# Shaping a nanobody against an FeS cluster biogenesis protein

The target is an FeS cluster biogenesis domain-containing protein from Phytohabitans, possibly a single domain of it.

Target: MVTLTDNAIGLIRRLTARPGVPDQAGLRIATGSGAGALTVGVVSGPLDGDHIVDSSGARVFLDAAAVRALDDKSLDAALQDGTVTFTVTDRPA

Starting nanobody, numbered sequentially: QVQLVESGGGLVQAEGSLRLSCLVSGDVSINPAIGWYRQAPGKQREFVARIDVFGDITYADSVRGRFTISKDNSKKTLYLQMGSLQPEDTAVYYCRLRSNNVYWGQGTQVTVSS

Co-folded model of the target and the binder:
């Protein structure tokens, strides 16, 4: 299963805590049209069939392909150029 | 697809004021950063002001205290209120939206005469 860094946990919590964002909101990760390509965005809640990961209040929703693609990976995040960017790396042993 | 359309540019005397608008349309990510850049003749495009994804505002030093950025989410419109305009503010002003991709408008000309 995907592991979130402390940076990712903090930034996801901050994104979903903004005024007007529903309590069930989270970061949704789905595999896009290309192999290994990820689409990432904050959504108001999970879609039917999403796998849900909650790491210290950071909610992440994954479709089935994303669950497989991110297995044993690390999700990191940083604030860059006014927006939050996400990166995926192999999780060190 | 995201489209940005700027308006409100024009010719103004030094020390005058203008308000620029940027209308955002299309399929917009729920976490965009949005802001203004400008390009004077013969110069590189430079940052003016931005509202980040958390709502925090940043200004270039050259405009701080004179320009005010704001947005109206219900109208999908970004604004730049420009005051105490100087000839050095003469440029094409571009709206920029950053999400997964970067989007630019086609720009609006601001000319400040001395």
């Amino acid at each position: 299963m995907v592991t979130l860094t402390d940076n990712a946990i903090g930034l996801i919590r901050r994104l979903t805590a903004r005024p007007g964002v529903p309590d069930q909101a989270g970061l949704r990760i789905a595999t896009g049209s290309g192999a290994g390509a990820l689409t990432v965005g904050v959504v108001s809640g999970p879609l039917d069939g999403d796998h849900i990961v909650d790491s210290s209040g950071a909610r992440v929703f994954l479709d089935a392909a994303a669950v497989r693609a991110l297995d044993d990976k690390s999700l990191d995040a940083a604030l860059q150029d006014g927006t939050v960017t996400f990166t995926v790396t192999d999780r060190p042993a | 697809q995201v489209q940005l359309v700027e308006s409100g540019g024009g010719l103004v005397q030094a020390e005058g004021s203008l308000r620029l608008s940027c209308l955002v349309s299309g399929d917009v990510s729920i976490n965009p950063a949005i802001g203004w850049y400008r390009q004077a003749p013969g110069k590189q495009r430079e940052f003016v002001a931005r509202i980040d994804v958390f709502g925090d505002i940043t200004y270039a030093d050259s405009v701080r205290g004179r320009f005010t950025i704001s947005k109206d989410n219900s109208k999908k419109t970004l604004y730049l209120q420009m005051g105490s305009l100087q000839p050095e503010d003469t440029a094409v002003y571009y709206c920029r939206l950053r999400s997964n991709n970067v989007y630019w408008g086609q720009g609006t000309q601001v000319t400040v005469s001395s």

All structures and binding effects here, however plausible, are computed predictions rather than measurements.

## CDR1 and the contacts around target Asp81

Problem: Binder Ile30 in CDR1 grazes target Arg18, Val42 and Val43. What does valine in its place do?

Solution: Predicted binding is essentially unchanged, so the starting design remains the parent sequence. Val30 holds no lasting contact, suggesting that isoleucine's extra carbon contributes little.

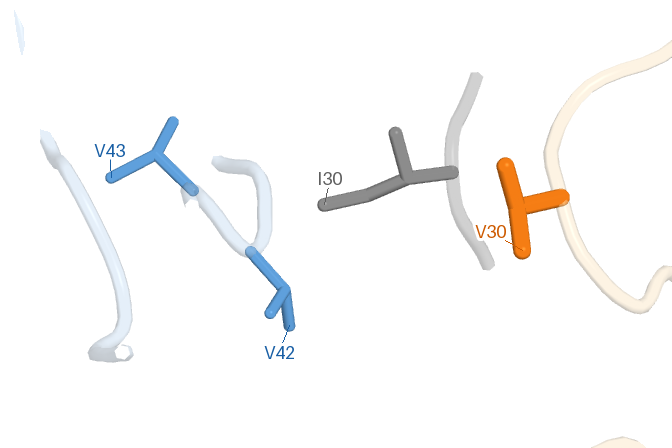
Valine in place of Ile30 near target Val42 and Val43, with the old side chain gray, the new orange and the target's residues blue. Throughout, dashed lines are the polar contacts of just the one model drawn; the text goes by what most predictions agree on, which may be fewer bonds.

Problem: Binder Arg50 in CDR2 lies against target Asp81 and Gly82, forming a salt bridge with the aspartate. How does tyrosine fare there?

Solution: It is predicted to bind far worse, with no reliable placement on the target. A rigid ring may fit poorly beside this loop.

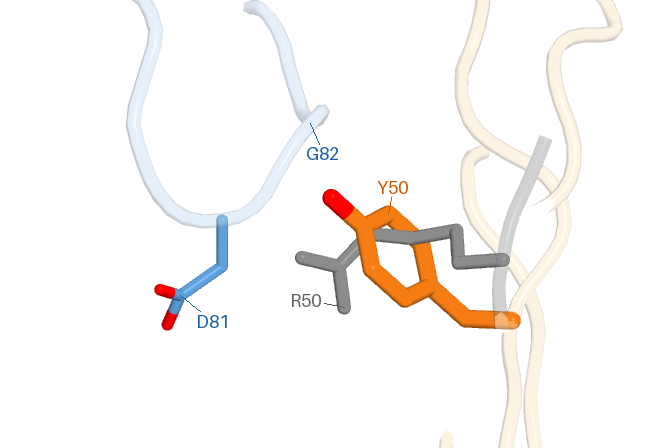
Tyrosine in place of Arg50, beside target Asp81 and Gly82.

Problem: Binder Ala33 also rests on target Gly82. What about leucine in place of both Ala33 and Arg50?

Solution: The pair brings a large predicted loss and an uncertain binding mode. Branched side chains might crowd the loop, though neither swap is tested alone.

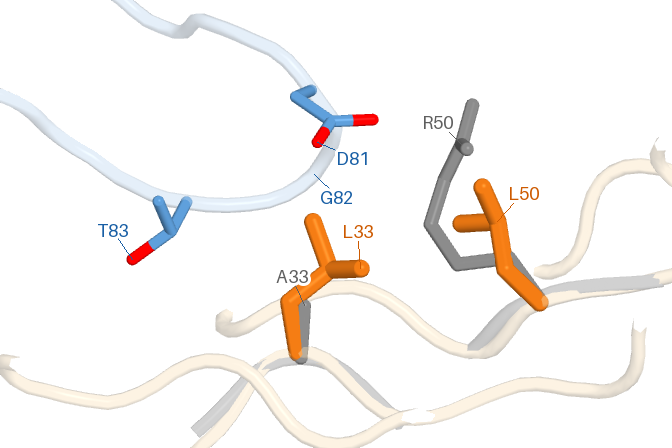
Leucines in place of Ala33 and Arg50, overlaid on the parent pose near target Asp81, Gly82 and Thr83.

Problem: Binder Arg98 in CDR3 forms a salt bridge with target Asp81 and leans on Thr83. What if glutamate takes its place?

Solution: Predicted binding is weaker, and the new contacts cannot be assigned. Glutamate probably repels the aspartate that arginine attracts.

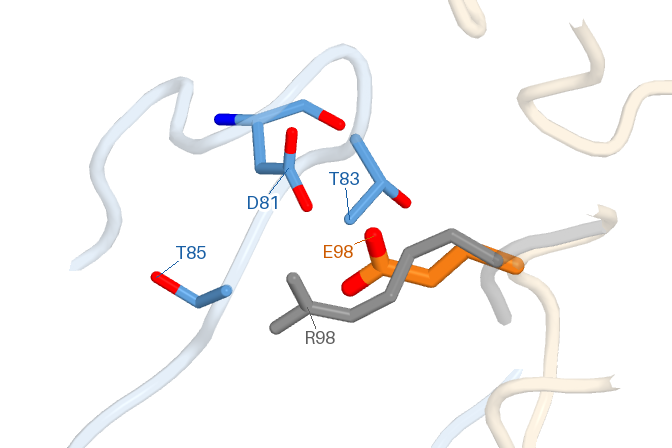
Glutamate in place of Arg98, overlaid on the parent pose near target Asp81, Thr83 and Thr85.

## CDR2 and the target's helix

Problem: Binder Phe54 nestles among target Leu11, Arg14, Leu15, Arg18, Leu79 and Val84, while binder Arg50 and Asp52 meet the Gly82 loop. What follows from glutamine in place of Arg50, asparagine in place of Asp52 and glutamate in place of Phe54?

Solution: The variant underperforms badly in silico and finds no convincing position. Putting a charge into the largely hydrophobic pocket between helix and strands is a plausible cause.

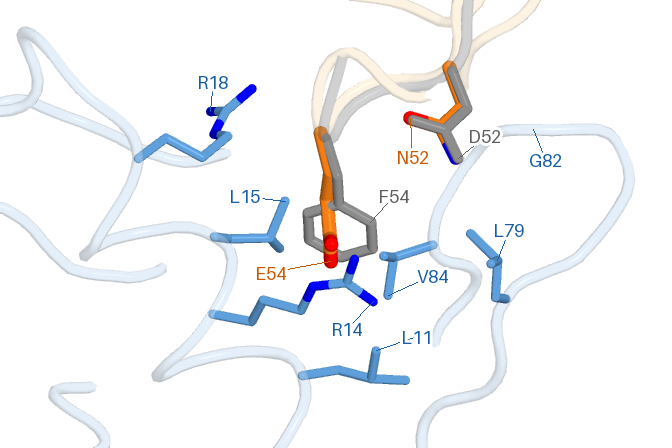
Glutamate and asparagine in place of Phe54 and Asp52, overlaid on the parent pose near target Leu15, Leu79 and Gly82.

Problem: Binder Ser99 skims target Thr83. What about lysine in its place, with lysine in place of Asp52 at the loop and arginine in place of Phe54 in the pocket?

Solution: These swaps are predicted to impair binding severely, leaving the geometry unresolved. The pocket may welcome positive charge no more than negative.

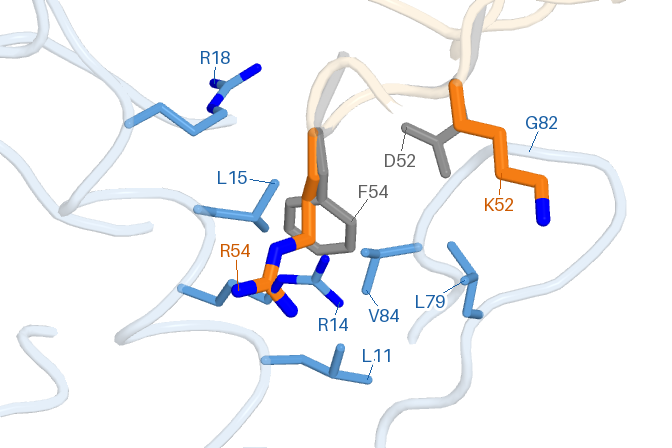
Arginine and lysine in place of Phe54 and Asp52, overlaid on the parent pose near target Arg14, Arg18 and Gly82.

Problem: Binder Val53 touches target Leu15 and Thr83, and its backbone hydrogen-bonds to Arg18 and Gly82. What does lysine do there, with isoleucines in place of Arg96 and Arg98, both partners of target Asp81?

Solution: Predicted binding is far weaker, and no dependable complex emerges. Losing two salt bridges and charging a snug nonpolar site could both contribute.

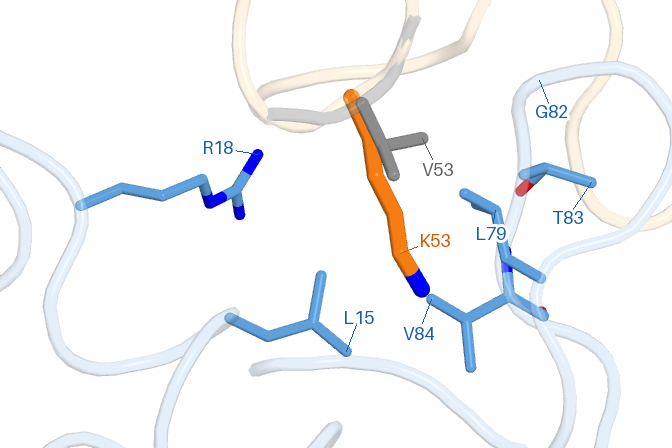
Lysine in place of Val53, overlaid on the parent pose near target Leu15, Gly82 and Thr83.

## CDR1 and CDR2 between helix and strand

Problem: Binder Ile30 brushes target Arg18, Val42 and Val43, and binder Asp52 sits on target Gly82. What comes of serine in place of Ile30 and asparagine in place of Asp52?

Solution: The pair is predicted to bind better and enters the parent sequence. Ser30 only brushes target Arg18, and Asn52 still sits on Gly82, so the contacts do not explain the gain.

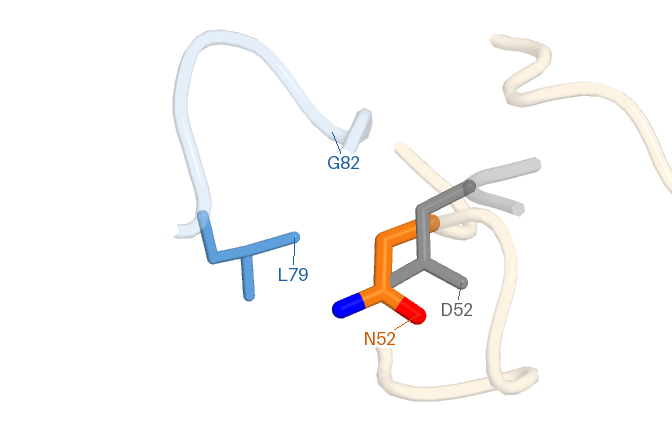
Asparagine in place of Asp52, near target Leu79 and Gly82.

Problem: Binder Pro32 has no consistent target contact. What happens with asparagine in its place?

Solution: This round gives a large predicted gain, and the swap is kept. Asn32 only grazes target Gly82 and Thr83, but binder Ser30 now hydrogen-bonds to target Arg18, and binder Asn31 to the backbone of target Val84. Removing proline's constraint probably lets CDR1 settle against the target.

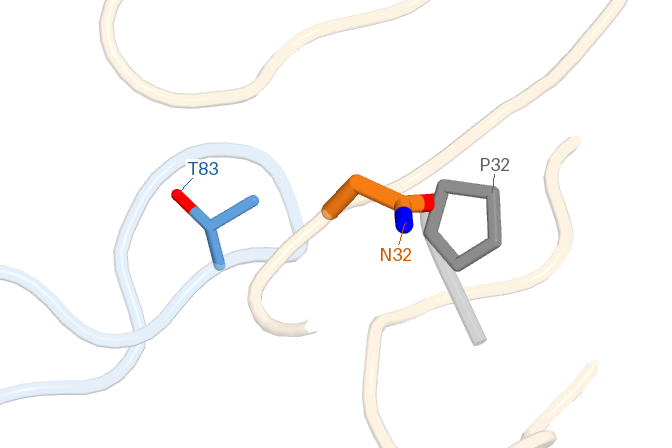
Asparagine in place of Pro32, near target Thr83.

Problem: Binder Asn32 borders target Gly82 and Thr83, and binder Phe54 fills the pocket. What about arginine in place of Asn32 and threonine in place of Phe54?

Solution: The design is predicted to bind much worse, with no trustworthy arrangement. Threonine may underfill the pocket, and arginine may disturb CDR1.

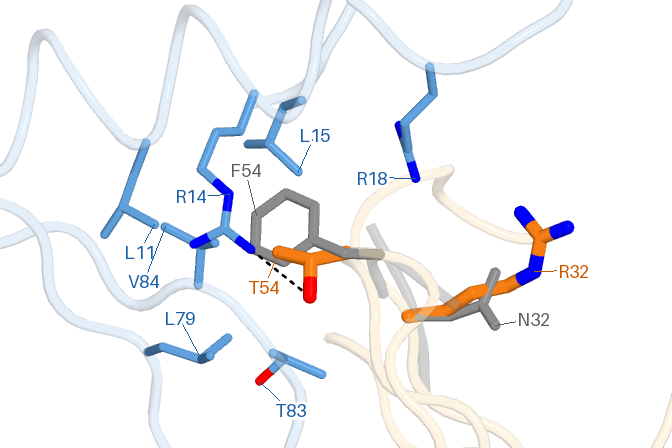
Threonine and arginine in place of Phe54 and Asn32, near target Leu15, Leu79 and Thr83.

Problem: Binder Asn31 hydrogen-bonds to the backbone of target Val84. How does valine fare there, alongside arginine in place of the pocket-filling Phe54?

Solution: A steep predicted loss follows, and the contacts are unclear. Valine's side chain cannot hydrogen-bond, and arginine may be repelled by target Arg14 and Arg18.

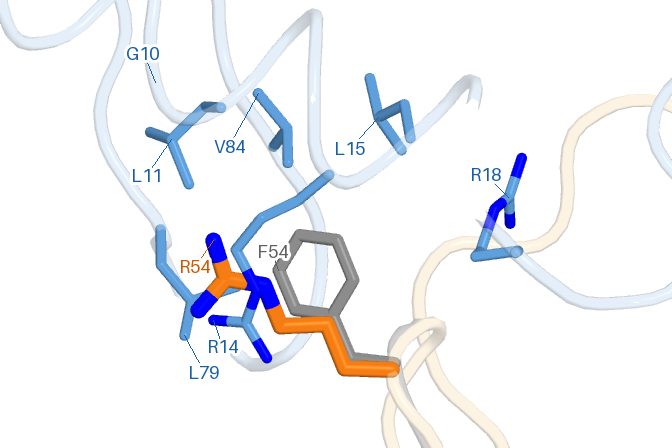
Arginine in place of Phe54, overlaid on the parent pose near target Arg14, Leu15 and Arg18.

Problem: What if the only swap is isoleucine in place of Asn31, the partner of target Val84?

Solution: Predicted binding is much weaker. Ile31 reaches target Leu15, Val40 and Phe86, but the bond to Val84 disappears. Binder Ser30 also loses its hydrogen bond to target Arg18, and binder Arg98 its salt bridge to Asp81 and hydrogen bond to Thr83. The added hydrophobic contact apparently cannot repay this polar network.

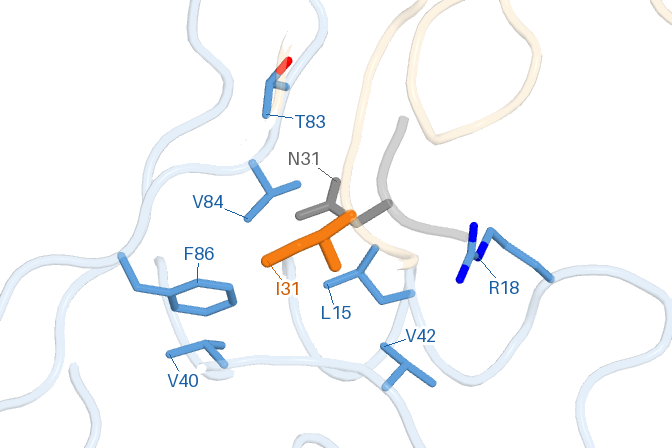
Isoleucine in place of Asn31, near target Leu15, Val40, Val84 and Phe86.

## The hydrophobic pocket and its rim

Problem: Binder Phe54 occupies the pocket, while binder Arg96 and Arg98 hold target Asp81. What results from tryptophan in place of Phe54, aspartate in place of Arg96 and methionine in place of Arg98?

Solution: The trio greatly underperforms in silico, without a settled orientation. Tryptophan may be too large, and the other swaps remove attraction to target Asp81.

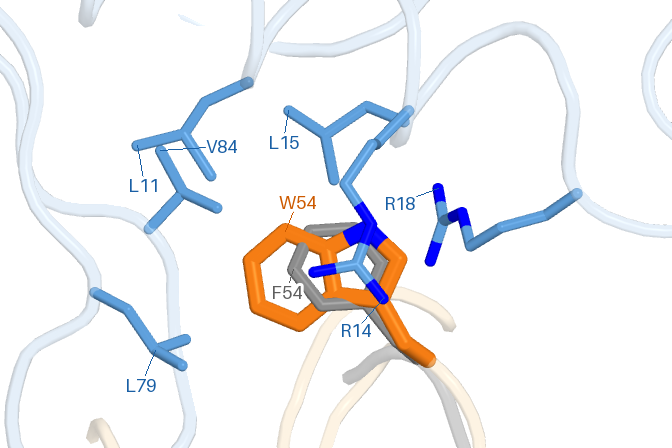
Tryptophan in place of Phe54, overlaid on the parent pose near target Leu11, Leu15 and Leu79.

Problem: Binder Ala33, Val53 and Arg96 contact target Gly82, Thr83 and Asp81, respectively. What does tyrosine in place of all three do?

Solution: It is predicted to impair binding sharply, and no clear complex forms. The rings probably crowd the loop, and a salt bridge is given up.

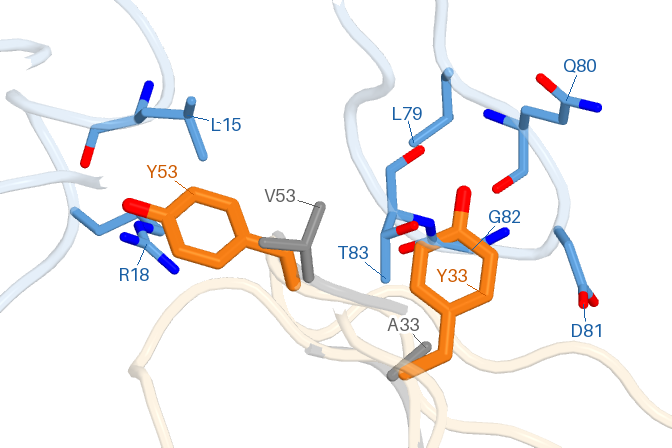
Tyrosines in place of Val53 and Ala33, overlaid on the parent pose near target Asp81, Gly82 and Thr83.

Problem: What about just tyrosine in place of Phe54, whose neighbors include target Leu11, Leu15, Leu79 and Val84?

Solution: The predicted loss is large, and the nanobody's placement becomes doubtful. Tyrosine adds only a hydroxyl, so the pocket seems to lack either room or a polar partner for it.

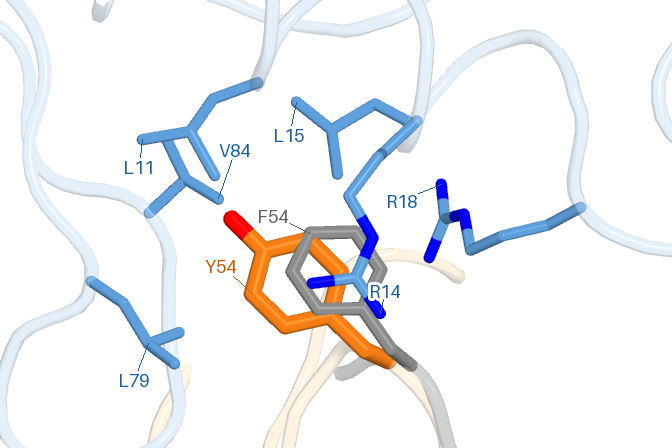
Tyrosine in place of Phe54, overlaid on the parent pose near target Leu11, Leu79 and Val84.

Problem: Binder Asn52 and Val53 meet target Gly82, and binder Asp56 lightly touches target Arg14. What about aspartate in place of Asn52, tryptophan in place of Val53 and threonine in place of Asp56?

Solution: This variant is predicted to bind far worse, and its interface is undefined. Tryptophan's bulk may disrupt the backbone hydrogen bond to target Gly82, though the round does not isolate it.

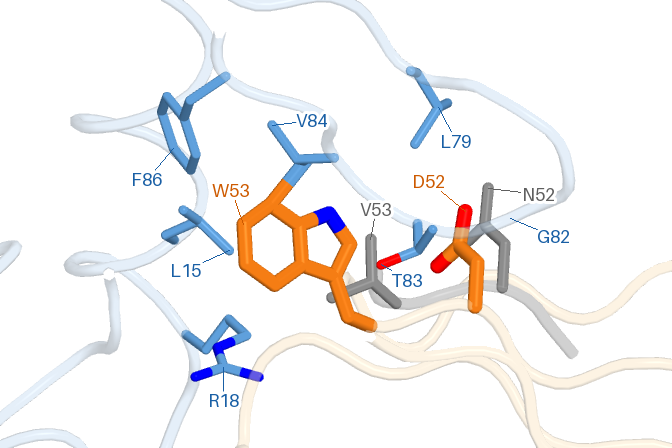
Tryptophan and aspartate in place of Val53 and Asn52, near target Leu15, Gly82 and Thr83.

Problem: Binder Phe54 spans the pocket from the target's helix to its strands. How does isoleucine do in its place?

Solution: Predicted binding is far weaker. Ile54 rests only on target Arg14 and Leu15, and binder Ser30 and Arg98 lose their hydrogen bonds to target Arg18 and Thr83. Hydrophobicity seems insufficient without phenylalanine's reach and flat shape.

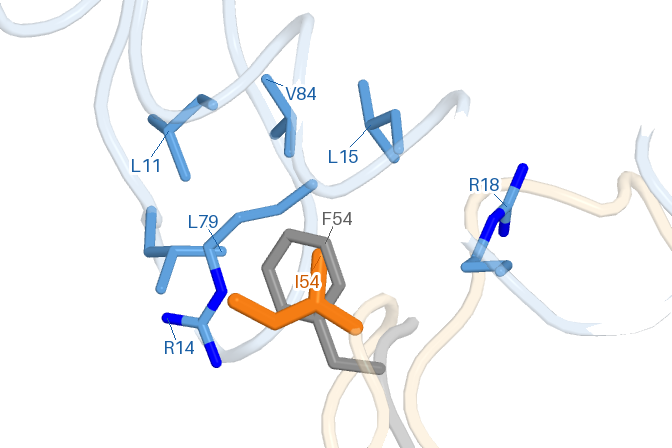
Isoleucine in place of Phe54, near target Arg14, Leu15, Leu79 and Val84.

## The target's Asp81 loop and the periphery

Problem: Binder Arg50 pairs with target Asp81, while binder Val28 and Asn101 make no persistent contact. What comes of isoleucine in place of Val28, serine in place of Arg50 and glycine in place of Asn101?

Solution: The combination outperforms the parent sequence in silico and replaces it. None of the new residues steadily touches the target, but binder Asn31 now also presses against target Val84. The Arg50 salt bridge appears dispensable here, although no single swap can take the credit.

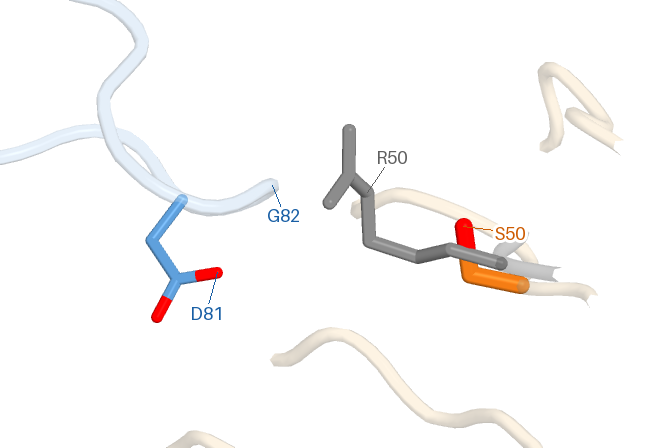
Serine in place of Arg50, near target Asp81 and Gly82.

Problem: Binder Asn52 touches target Gly82, binder Arg98 engages target Asp81 and Thr83, and binder Gly101 has no regular partner. What about aspartate in place of Asn52, lysine in place of Arg98 and asparagine in place of Gly101?

Solution: Predicted binding is about level, so the parent sequence stays. Asp52 still meets target Gly82, and Asn101 remains unengaged. Lys98 lacks the salt bridge but keeps the packing and the hydrogen bond to target Thr83, which may suffice.

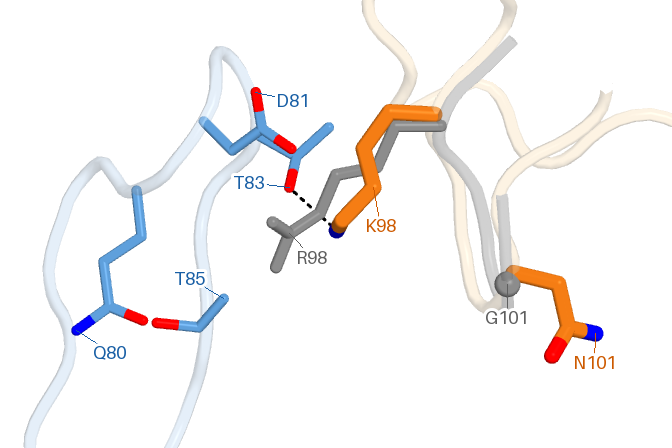
Lysine and asparagine in place of Arg98 and Gly101, near target Asp81 and Thr83.

## The whole interface

The best design carries Ile28, Ser30, Asn32, Ser50, Asn52 and Gly101, and is predicted to bind far better than the start, with a confidently modelled interface.

Its sequence: QVQLVESGGGLVQAEGSLRLSCLVSGDISSNNAIGWYRQAPGKQREFVASINVFGDITYADSVRGRFTISKDNSKKTLYLQMGSLQPEDTAVYYCRLRSNGVYWGQGTQVTVSS

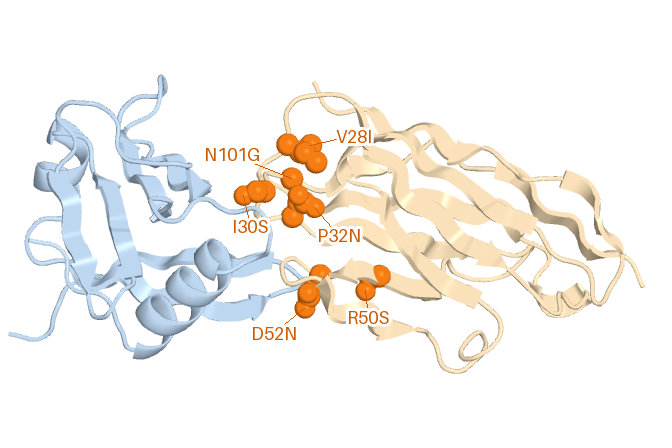
The final complex, with the target pale blue, the binder pale orange and side chains that differ from the start as orange spheres.

The predictions favor phenylalanine at binder position 54, filling the pocket between the target's helix and strands. Even tyrosine or isoleucine there brings a large predicted loss. In CDR1 they favor asparagine over proline at 32, with polar Ser30 and Asn31 hydrogen-bonding to target Arg18 and the Val84 backbone.

Around target Gly82, the favored binder residues are compact: Ala33, Asn52 and Val53. Target Asp81 is best met by positive charge from binder Arg96 and Arg98, with lysine apparently tolerated at 98 and a small serine sufficient at 50. The predictions argue against a hydrophobic residue at 31, negative charge at 98 and tyrosine at 50. Combined swaps also suggest avoiding charge in the pocket and bulky rings against the target's loop.